# Antibody loops against a DUF4177 protein

The target is a DUF4177 domain-containing protein from Rhodobacterales, possibly a single domain of it. The site is a helix together with neighbouring strands and loops.

Target sequence: MSTWEYKVVPAPKKGTKVRGIKGPEERFAHTLETLMNEMGIIGWEFQRVEILPSLERSGLTGTTTEWRNILVFRRPRTEKN

Starting antibody Fv: VH: QVQLQQSDAELVKPGASVKISCKASGYGLTYYAIHWVKQKPEQGLEWIGYIMLVIDEIKYNEKFKGKATLTADKSSSTAYMQLNSLTSEDSAVYFCKMGAQSYWGQGTTLTVSS VL: DIVMTQSQKFMSTSLGNRVSVTCKASQNVGNRLAWFQQKPGQSPKTLIYSASIRNSGVPDRFTGSGSGTDFTLTINNVQSEDLAEYFCQQYYGGTVTFGGGTKLEIK

Predicted complex (target, then binder):
Amino acid sequence: MSTWEYKVVPAPKKGTKVRGIKGPEERFAHTLETLMNEMGIIGWEFQRVEILPSLERSGLTGTTTEWRNILVFRRPRTEKN
Amino acid sequence: QVQLQQSDAELVKPGASVKISCKASGYGLTYYAIHWVKQKPEQGLEWIGYIMLVIDEIKYNEKFKGKATLTADKSSSTAYMQLNSLTSEDSAVYFCKMGAQSYWGQGTTLTVSS
Amino acid sequence: DIVMTQSQKFMSTSLGNRVSVTCKASQNVGNRLAWFQQKPGQSPKTLIYSASIRNSGVPDRFTGSGSGTDFTLTINNVQSEDLAEYFCQQYYGGTVTFGGGTKLEIK
């Protein structure tokens, strides 16, 4: 029985400019679709989106909580690789 | 639309190294896996590896570890493949491929000749 | 390594006919299978991905079928521009291997 490996990817924050796609909403959707299809072709299966808190440094001594949108992918682990 | 322009054909001597480039126009490289593929005359296609910047991942076919080194420069939208310690067996056409569905470069012919 | 086998190196047919190119994987690859077309002197072009999904701009006379280990590219109503070599490719588990290719000739 194989096990899974996981990859966590920060969600894109904005769409990439693409010829023929002009709206920010459409560009963002295209960027997400590109990422998902590209992950798929190299063997990663999309699982879910999560929003998780992350403590980040703010200035020299402070911290803030950043809420990170992430994409979770998985693929079969190959034991001999 | 994405277009991939590869560097010009190379004629080199055995033992040398070469660096083949693949420049994307229209898109940055961050979210694409960039694959490299070898094709010798009258032979099939042989996968070398990929680089994907957004996940910081480089994966090689075991046959090409030590032979090929994959890098990319996000600011110039250019991926690179360096081939080391060249022999006549490395003479082939090399393609880069970007995108899940159909963006292939035009190919770069490498000839390794004594 | 996952070995992809295209047992037919050459196929010959006539315009309008139906042909099937086969591809066998040495182990289960699910639907992680693509088909490419390469015309003489040109770069490869993706026809099918995920075993059965046609790439944008590919005529509907090209169909992909199968899953697991046995896959088929079917070309209905063969046209003169279909003169090419056809390769399968697996991308299961982050590795990539290609079949040896099948050259289609049109009489």

H: and L: mark the binder's heavy and light chains, and target residues have no prefix. Numbering is sequential along each chain. All structures and binding outcomes here are computed, not measured. Each mutant is made from and compared with the baseline, the best design so far.

## The helix and adjoining strands

Evaluate H:A33→T, H:M52→Y and H:Q101→K together: better binder, worse binder, or equivalent?

Result: A better binder, as predicted. H:T33 keeps the backbone hydrogen bond to E38, adds a second bond and packs against I42. H:Y52 covers E38 and M39, as methionine did, and also reaches I42. Position H:101 makes no lasting contact either way. Fuller coverage of the helix probably outweighs a lost H:Y50 hydrogen bond to R75. All three edits enter the baseline.

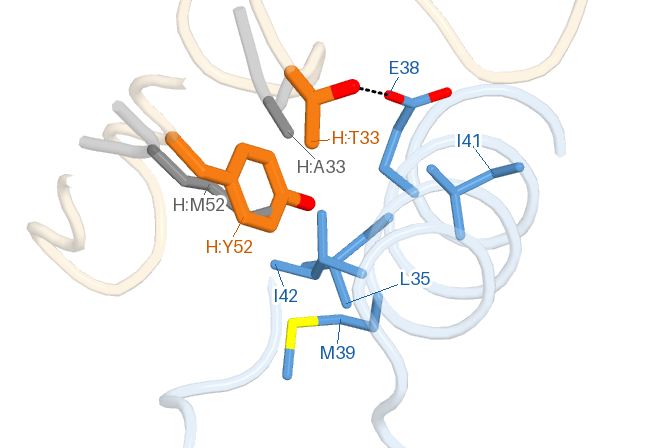
H:M52→Y and H:A33→T near E38, M39 and I42, with old side chains gray, new ones orange and target residues blue. The close-ups each come from a single predicted structure, whose polar contacts are dashed; some don't hold up in repeat predictions, and the text doesn't count them.

What is the binding consequence of H:E57→P, L:R32→F and L:G94→R?

Result: Decline, in the model. Proline forfeits the salt bridge to R75, while L:R94 loses glycine's backbone bond to I42 and brings a positive charge near R75. Replacing attraction with repulsion may cost more than L:F32 gains against G43. The baseline stays.

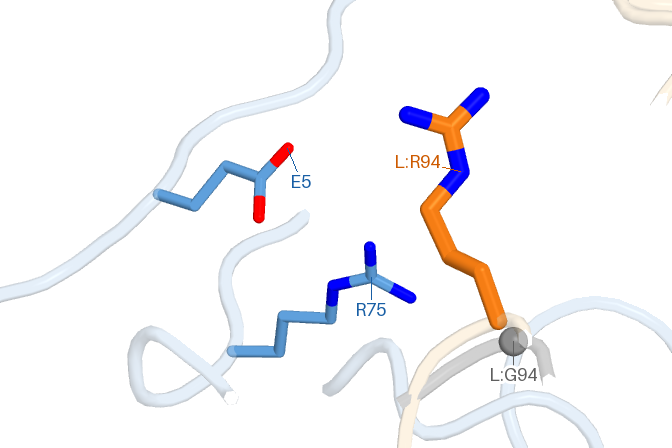
L:G94→R with E5 and R75, the old binder laid onto the new pose.

How would H:H35→F, H:I55→A, L:R32→L and L:G94→L change the interaction?

Result: They are predicted to weaken it. H:I55 lay against K7, M39 and W44. Alanine gains a backbone bond to K7 but packs only against M39, so lost nonpolar bulk is a plausible cause. L:L94 gives up the backbone bond to I42, H:F35 only grazes the target, and L:L32 makes no stable contact.

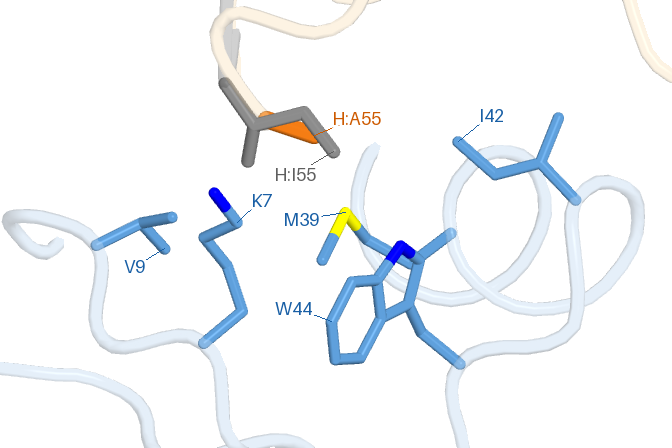
H:I55→A beside K7, M39 and W44.

Tag the H:V54→L, H:A100→L mutant: better, worse or tie?

Result: Better, by prediction, and both edits are kept. H:L54 touches V9 and L35 as valine did. H:L100 stays against I41, though without the backbone bond to E38. The contacts do not explain the gain, but larger side chains may fit these nonpolar surfaces more snugly.

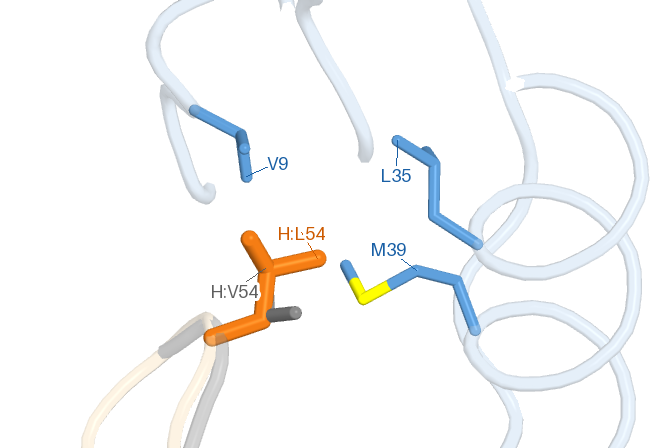
H:V54→L among V9, L35 and M39.

Is binding stronger or weaker with H:Y27→H, H:T33→Y and H:G99→R?

Result: Much weaker in the prediction, with no reliable pose. In the baseline, H:Y27 rests on V18, H:T33 bonds to E38 and H:G99 skims it. Two bulky replacements beside E38 could crowd the helix.

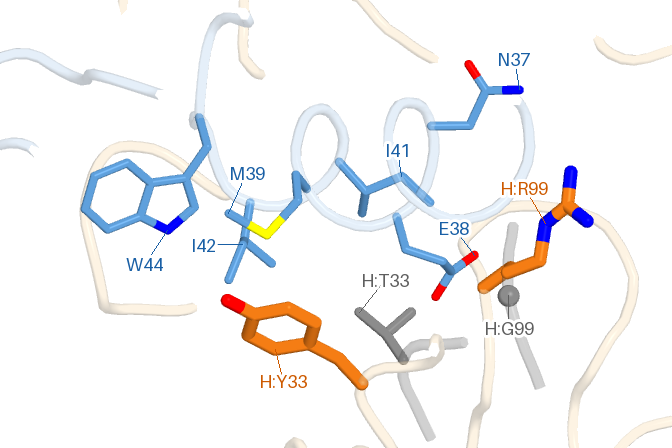
H:T33→Y and H:G99→R near E38, I41 and I42.

Evaluate H:G26→N, H:Y32→R and L:Y91→R: better binder, worse binder, or equivalent?

Result: A worse binder, as modelled. Position H:26 still just brushes K17, H:R32 keeps T34 and adds E38, and L:R91 remains against I41. The contacts offer no clear cause, although charged arginine may suit nonpolar I41 less well than an aromatic ring does.

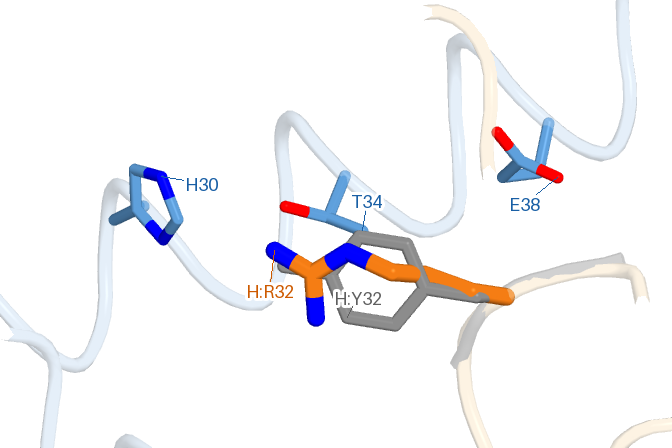
H:Y32→R beside H30, T34 and E38.

How would you briefly describe the effect of H:Y52→G with H:I55→R?

Result: A steep predicted decline, and the complex cannot be modelled with confidence. Glycine removes the ring covering E38, M39 and I42. Arginine puts a positive charge where isoleucine met K7, M39 and W44. Either could disrupt this largely hydrophobic patch.

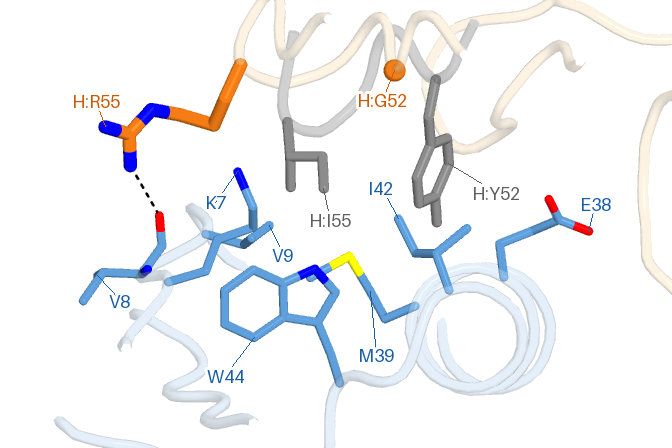
H:I55→R and H:Y52→G near K7, M39, I42 and W44.

## CDR-H1 and its neighbours

How would H:Y31→Q and H:L54→V change the interaction?

Result: They are expected to weaken it. H:Y31 spans P12, T16, T31 and L35, whereas glutamine keeps only T16. H:V54 loses V9 and hardly reaches L35. The pose shifts, and H:I55 trades K7 and W44 for V9. Thinner packing around L35 is a likely cause.

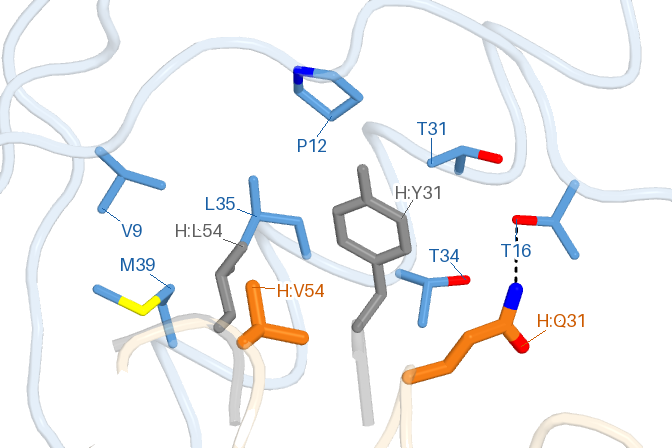
H:Y31→Q and H:L54→V with V9, P12, T16, T31 and L35.

Tag the mutant combining H:Y27→W, H:Y31→R, H:T33→S and H:L100→V: better, worse or tie?

Result: Far worse, by prediction, with no trustworthy pose. The edits alter residues that met V18, the P12/L35 patch, E38 and I41, respectively. Losing the H:Y31 ring is one suspect, but its share cannot be separated.

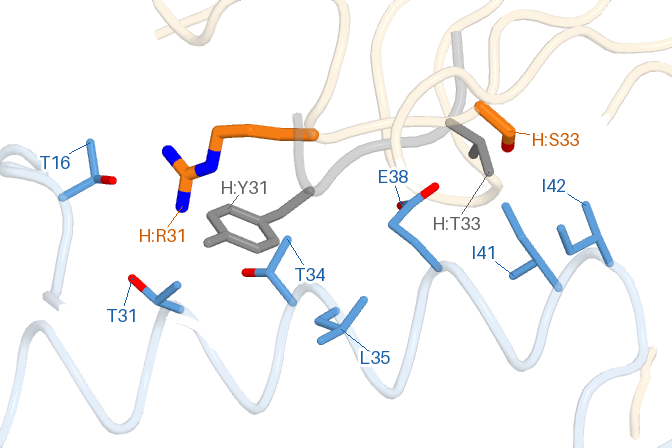
H:Y31→R and H:T33→S near T16, T31, L35 and E38.

Is binding stronger or weaker with H:Y27→D, H:T33→R, H:Y50→H and H:Y52→R?

Result: Much weaker as computed, and no dependable pose emerges. The three replaced tyrosines lay on V18, M39 and I42, and the threonine bonded to E38. Although E38 is acidic, its nonpolar neighbours probably accommodate added charges poorly.

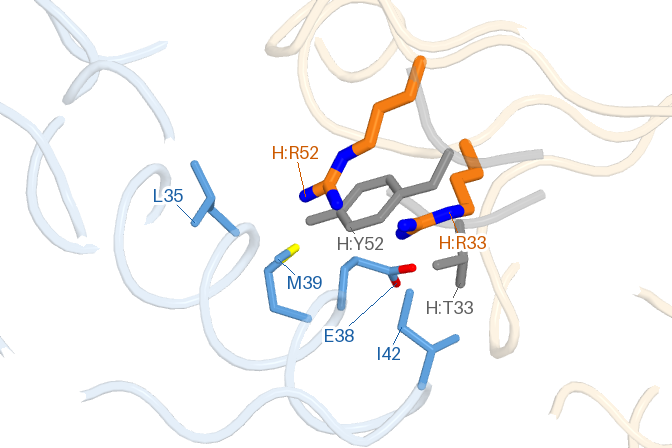
H:Y52→R and H:T33→R near E38, M39 and I42.

Evaluate H:Y31→D with H:T33→L: better binder, worse binder, or equivalent?

Result: A worse binder in the model. H:D31 hydrogen-bonds to T16 but abandons the ring's broad packing. H:L33 keeps the backbone bond to E38 and reaches I41 and I42, yet has no hydroxyl for the second bond. The new contacts apparently do not repay the losses.

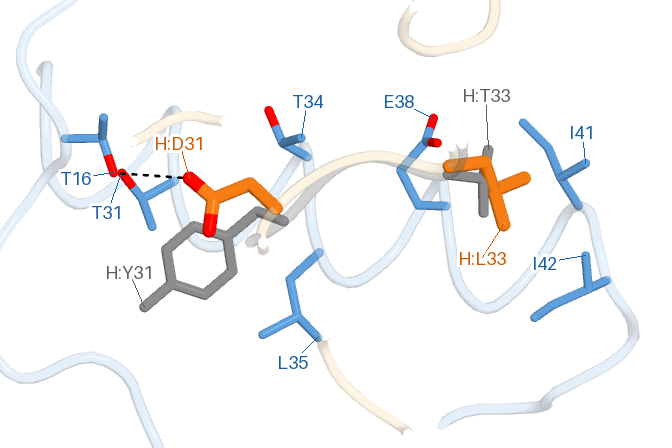
H:Y31→D and H:T33→L with T16, L35, E38, I41 and I42.

Briefly, what is the binding consequence of H:T33→R, H:E57→Q and L:Y91→L?

Result: A large predicted decline. H:R33 forms a salt bridge with E38 and lies against I41 and I42, but both of threonine's hydrogen bonds go. Neutral H:Q57 loses the R75 salt bridge, and L:L91 scarcely reaches I41. Contacts from H:L54 to L35 and H:I55 to W44 also vanish, so one new ion pair seems poor compensation.

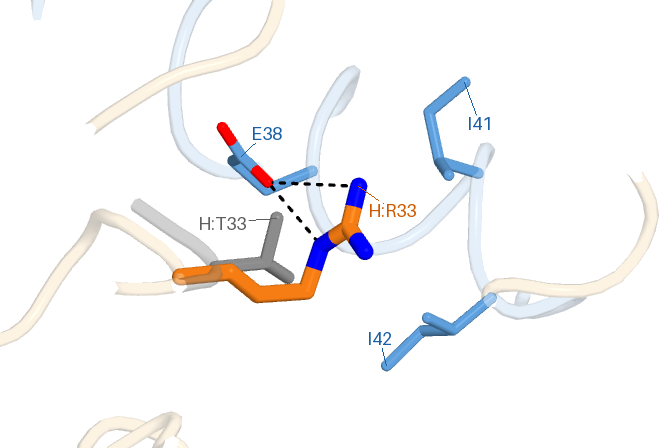
H:T33→R beside E38, I41 and I42.

## The rim and the light-chain loops

How would H:G28→D, H:I34→V, H:L53→A and L:G94→R change the interaction?

Result: They are predicted to strengthen it, and all four join the baseline. H:D28 gains a contact with T16, while positions H:34 and H:53 remain out of contact. L:R94 packs against I42 and R75, where glycine only skimmed I41 and I42. Its charge still sits near R75, but unlike in the earlier mutant with this edit, H:E57 is present and may offset it. H:E57 also gains a hydrogen bond to W44. No single edit can be credited.

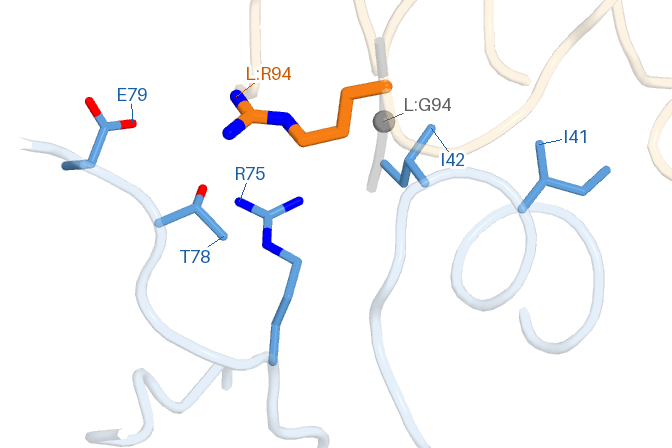
L:G94→R near I41, I42 and R75.

Tag the H:D28→G, H:Y31→R mutant: better, worse or tie?

Result: Far worse, as modelled. Glycine gives up the T16 contact. H:R31 hydrogen-bonds to T16 and the K14 backbone and still touches T31, but leaves P12 and L35. Again, polar bonds seem a poor substitute for the ring's packing.

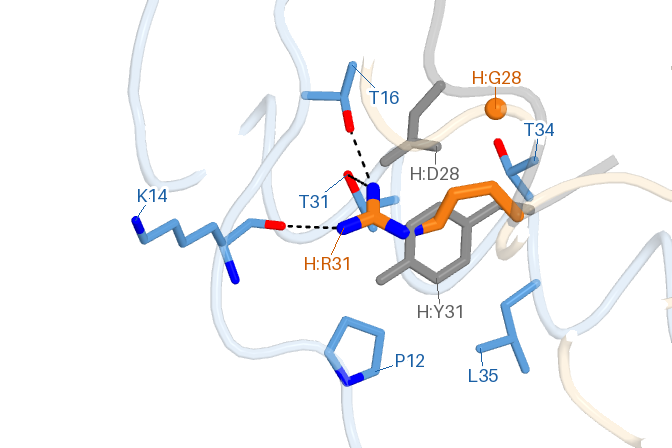
H:Y31→R and H:D28→G near P12, K14, T16 and L35.

Is binding stronger or weaker with L:S52→T and L:I53→T?

Result: Neither; it is predicted to be about equal. These CDR-L2 positions make no lasting target contact before or after, which likely explains the tie. The edits are not kept.

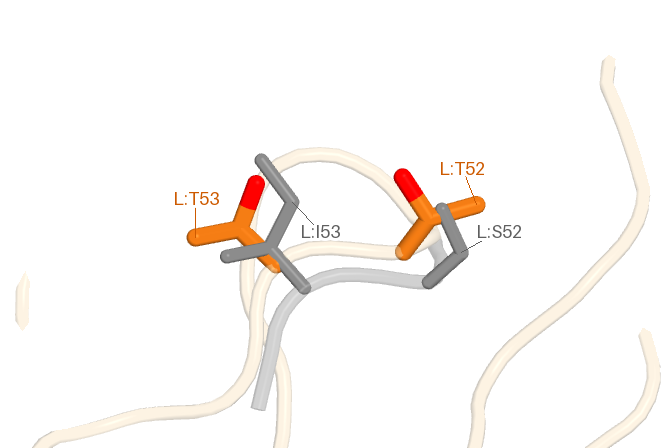
L:S52→T and L:I53→T, with no target residue close enough to draw.

Evaluate H:Y27→G, H:Y31→Q, H:E57→Y and L:G93→Y: better binder, worse binder, or equivalent?

Result: A much worse binder, by prediction. H:G27 loses light contact with K17, V18 and R19, and H:Q31 holds only T16. H:Y57 reaches K7 and I42 but surrenders the R75 salt bridge and W44 hydrogen bond. L:Y93 gains G43, which probably cannot offset losses at both ends of the site.

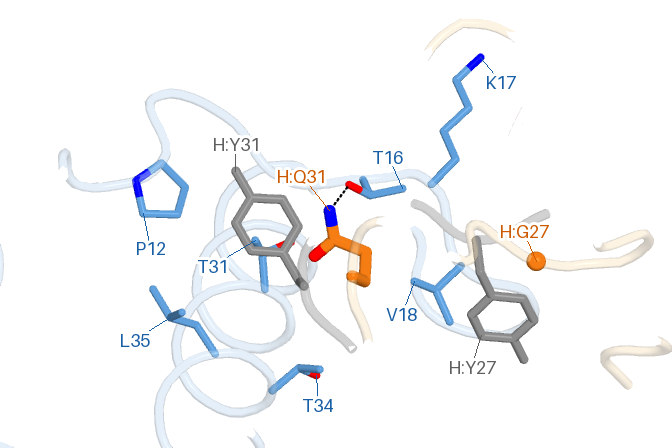
H:Y31→Q and H:Y27→G with P12, T16, V18 and L35.

What is the binding consequence of H:Y31→F, L:N31→T, L:L33→V and L:G93→T?

Result: None to speak of is predicted, so the baseline stays. H:F31 retains P12, T16, T31 and L35, suggesting that the ring matters more than the hydroxyl. The light-chain positions had little or no contact and now make no lasting one.

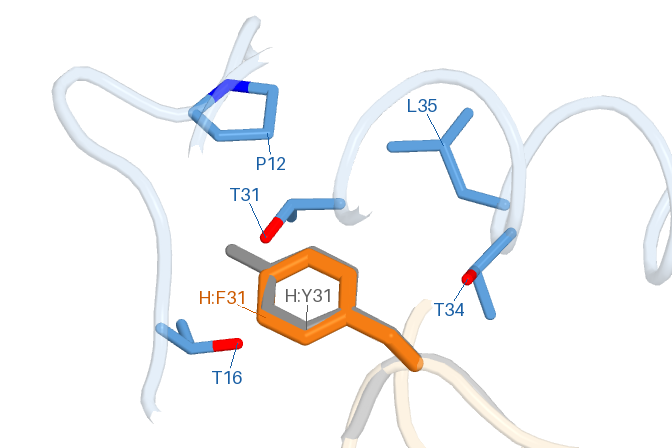
H:Y31→F among P12, T16, T31 and L35.

## What the target wants

The best design carries H:G28→D, H:A33→T, H:I34→V, H:M52→Y, H:L53→A, H:V54→L, H:A100→L, H:Q101→K and L:G94→R. It is predicted to bind far better than the start, with moderate confidence in the modelled interface.

Final sequence: VH: QVQLQQSDAELVKPGASVKISCKASGYDLTYYTVHWVKQKPEQGLEWIGYIYALIDEIKYNEKFKGKATLTADKSSSTAYMQLNSLTSEDSAVYFCKMGLKSYWGQGTTLTVSS VL: DIVMTQSQKFMSTSLGNRVSVTCKASQNVGNRLAWFQQKPGQSPKTLIYSASIRNSGVPDRFTGSGSGTDFTLTINNVQSEDLAEYFCQQYYGRTVTFGGGTKLEIK

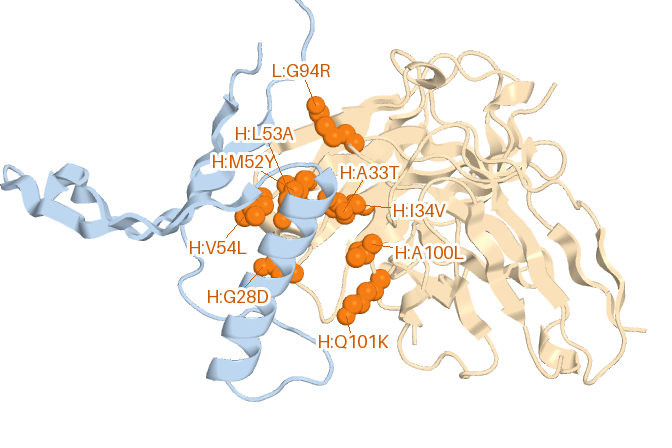
The whole final complex, with the target pale blue, the binder pale orange and side chains that differ from the start as orange spheres.

Because the edits came in groups, preferences at single positions are inferences. The predictions favor an aromatic ring, tyrosine or phenylalanine, at H:31 over P12, T16, T31 and L35. They favor a small hydrogen-bonding threonine at H:33 facing E38, and glutamate at H:57 paired with R75 and W44. Between these, they favor broad hydrophobic cover: H:Y50 and H:Y52 on I42, H:L54 on V9 and L35, H:I55 on M39 and W44, and H:L100 and L:Y91 on I41.

They disfavor replacing the H:31 ring with polar side chains, putting bulky residues at H:33, and shrinking or charging the residues over M39 and I42. They also argue against removing the H:57 acid, which may be what makes an arginine at L:94 tolerable beside R75.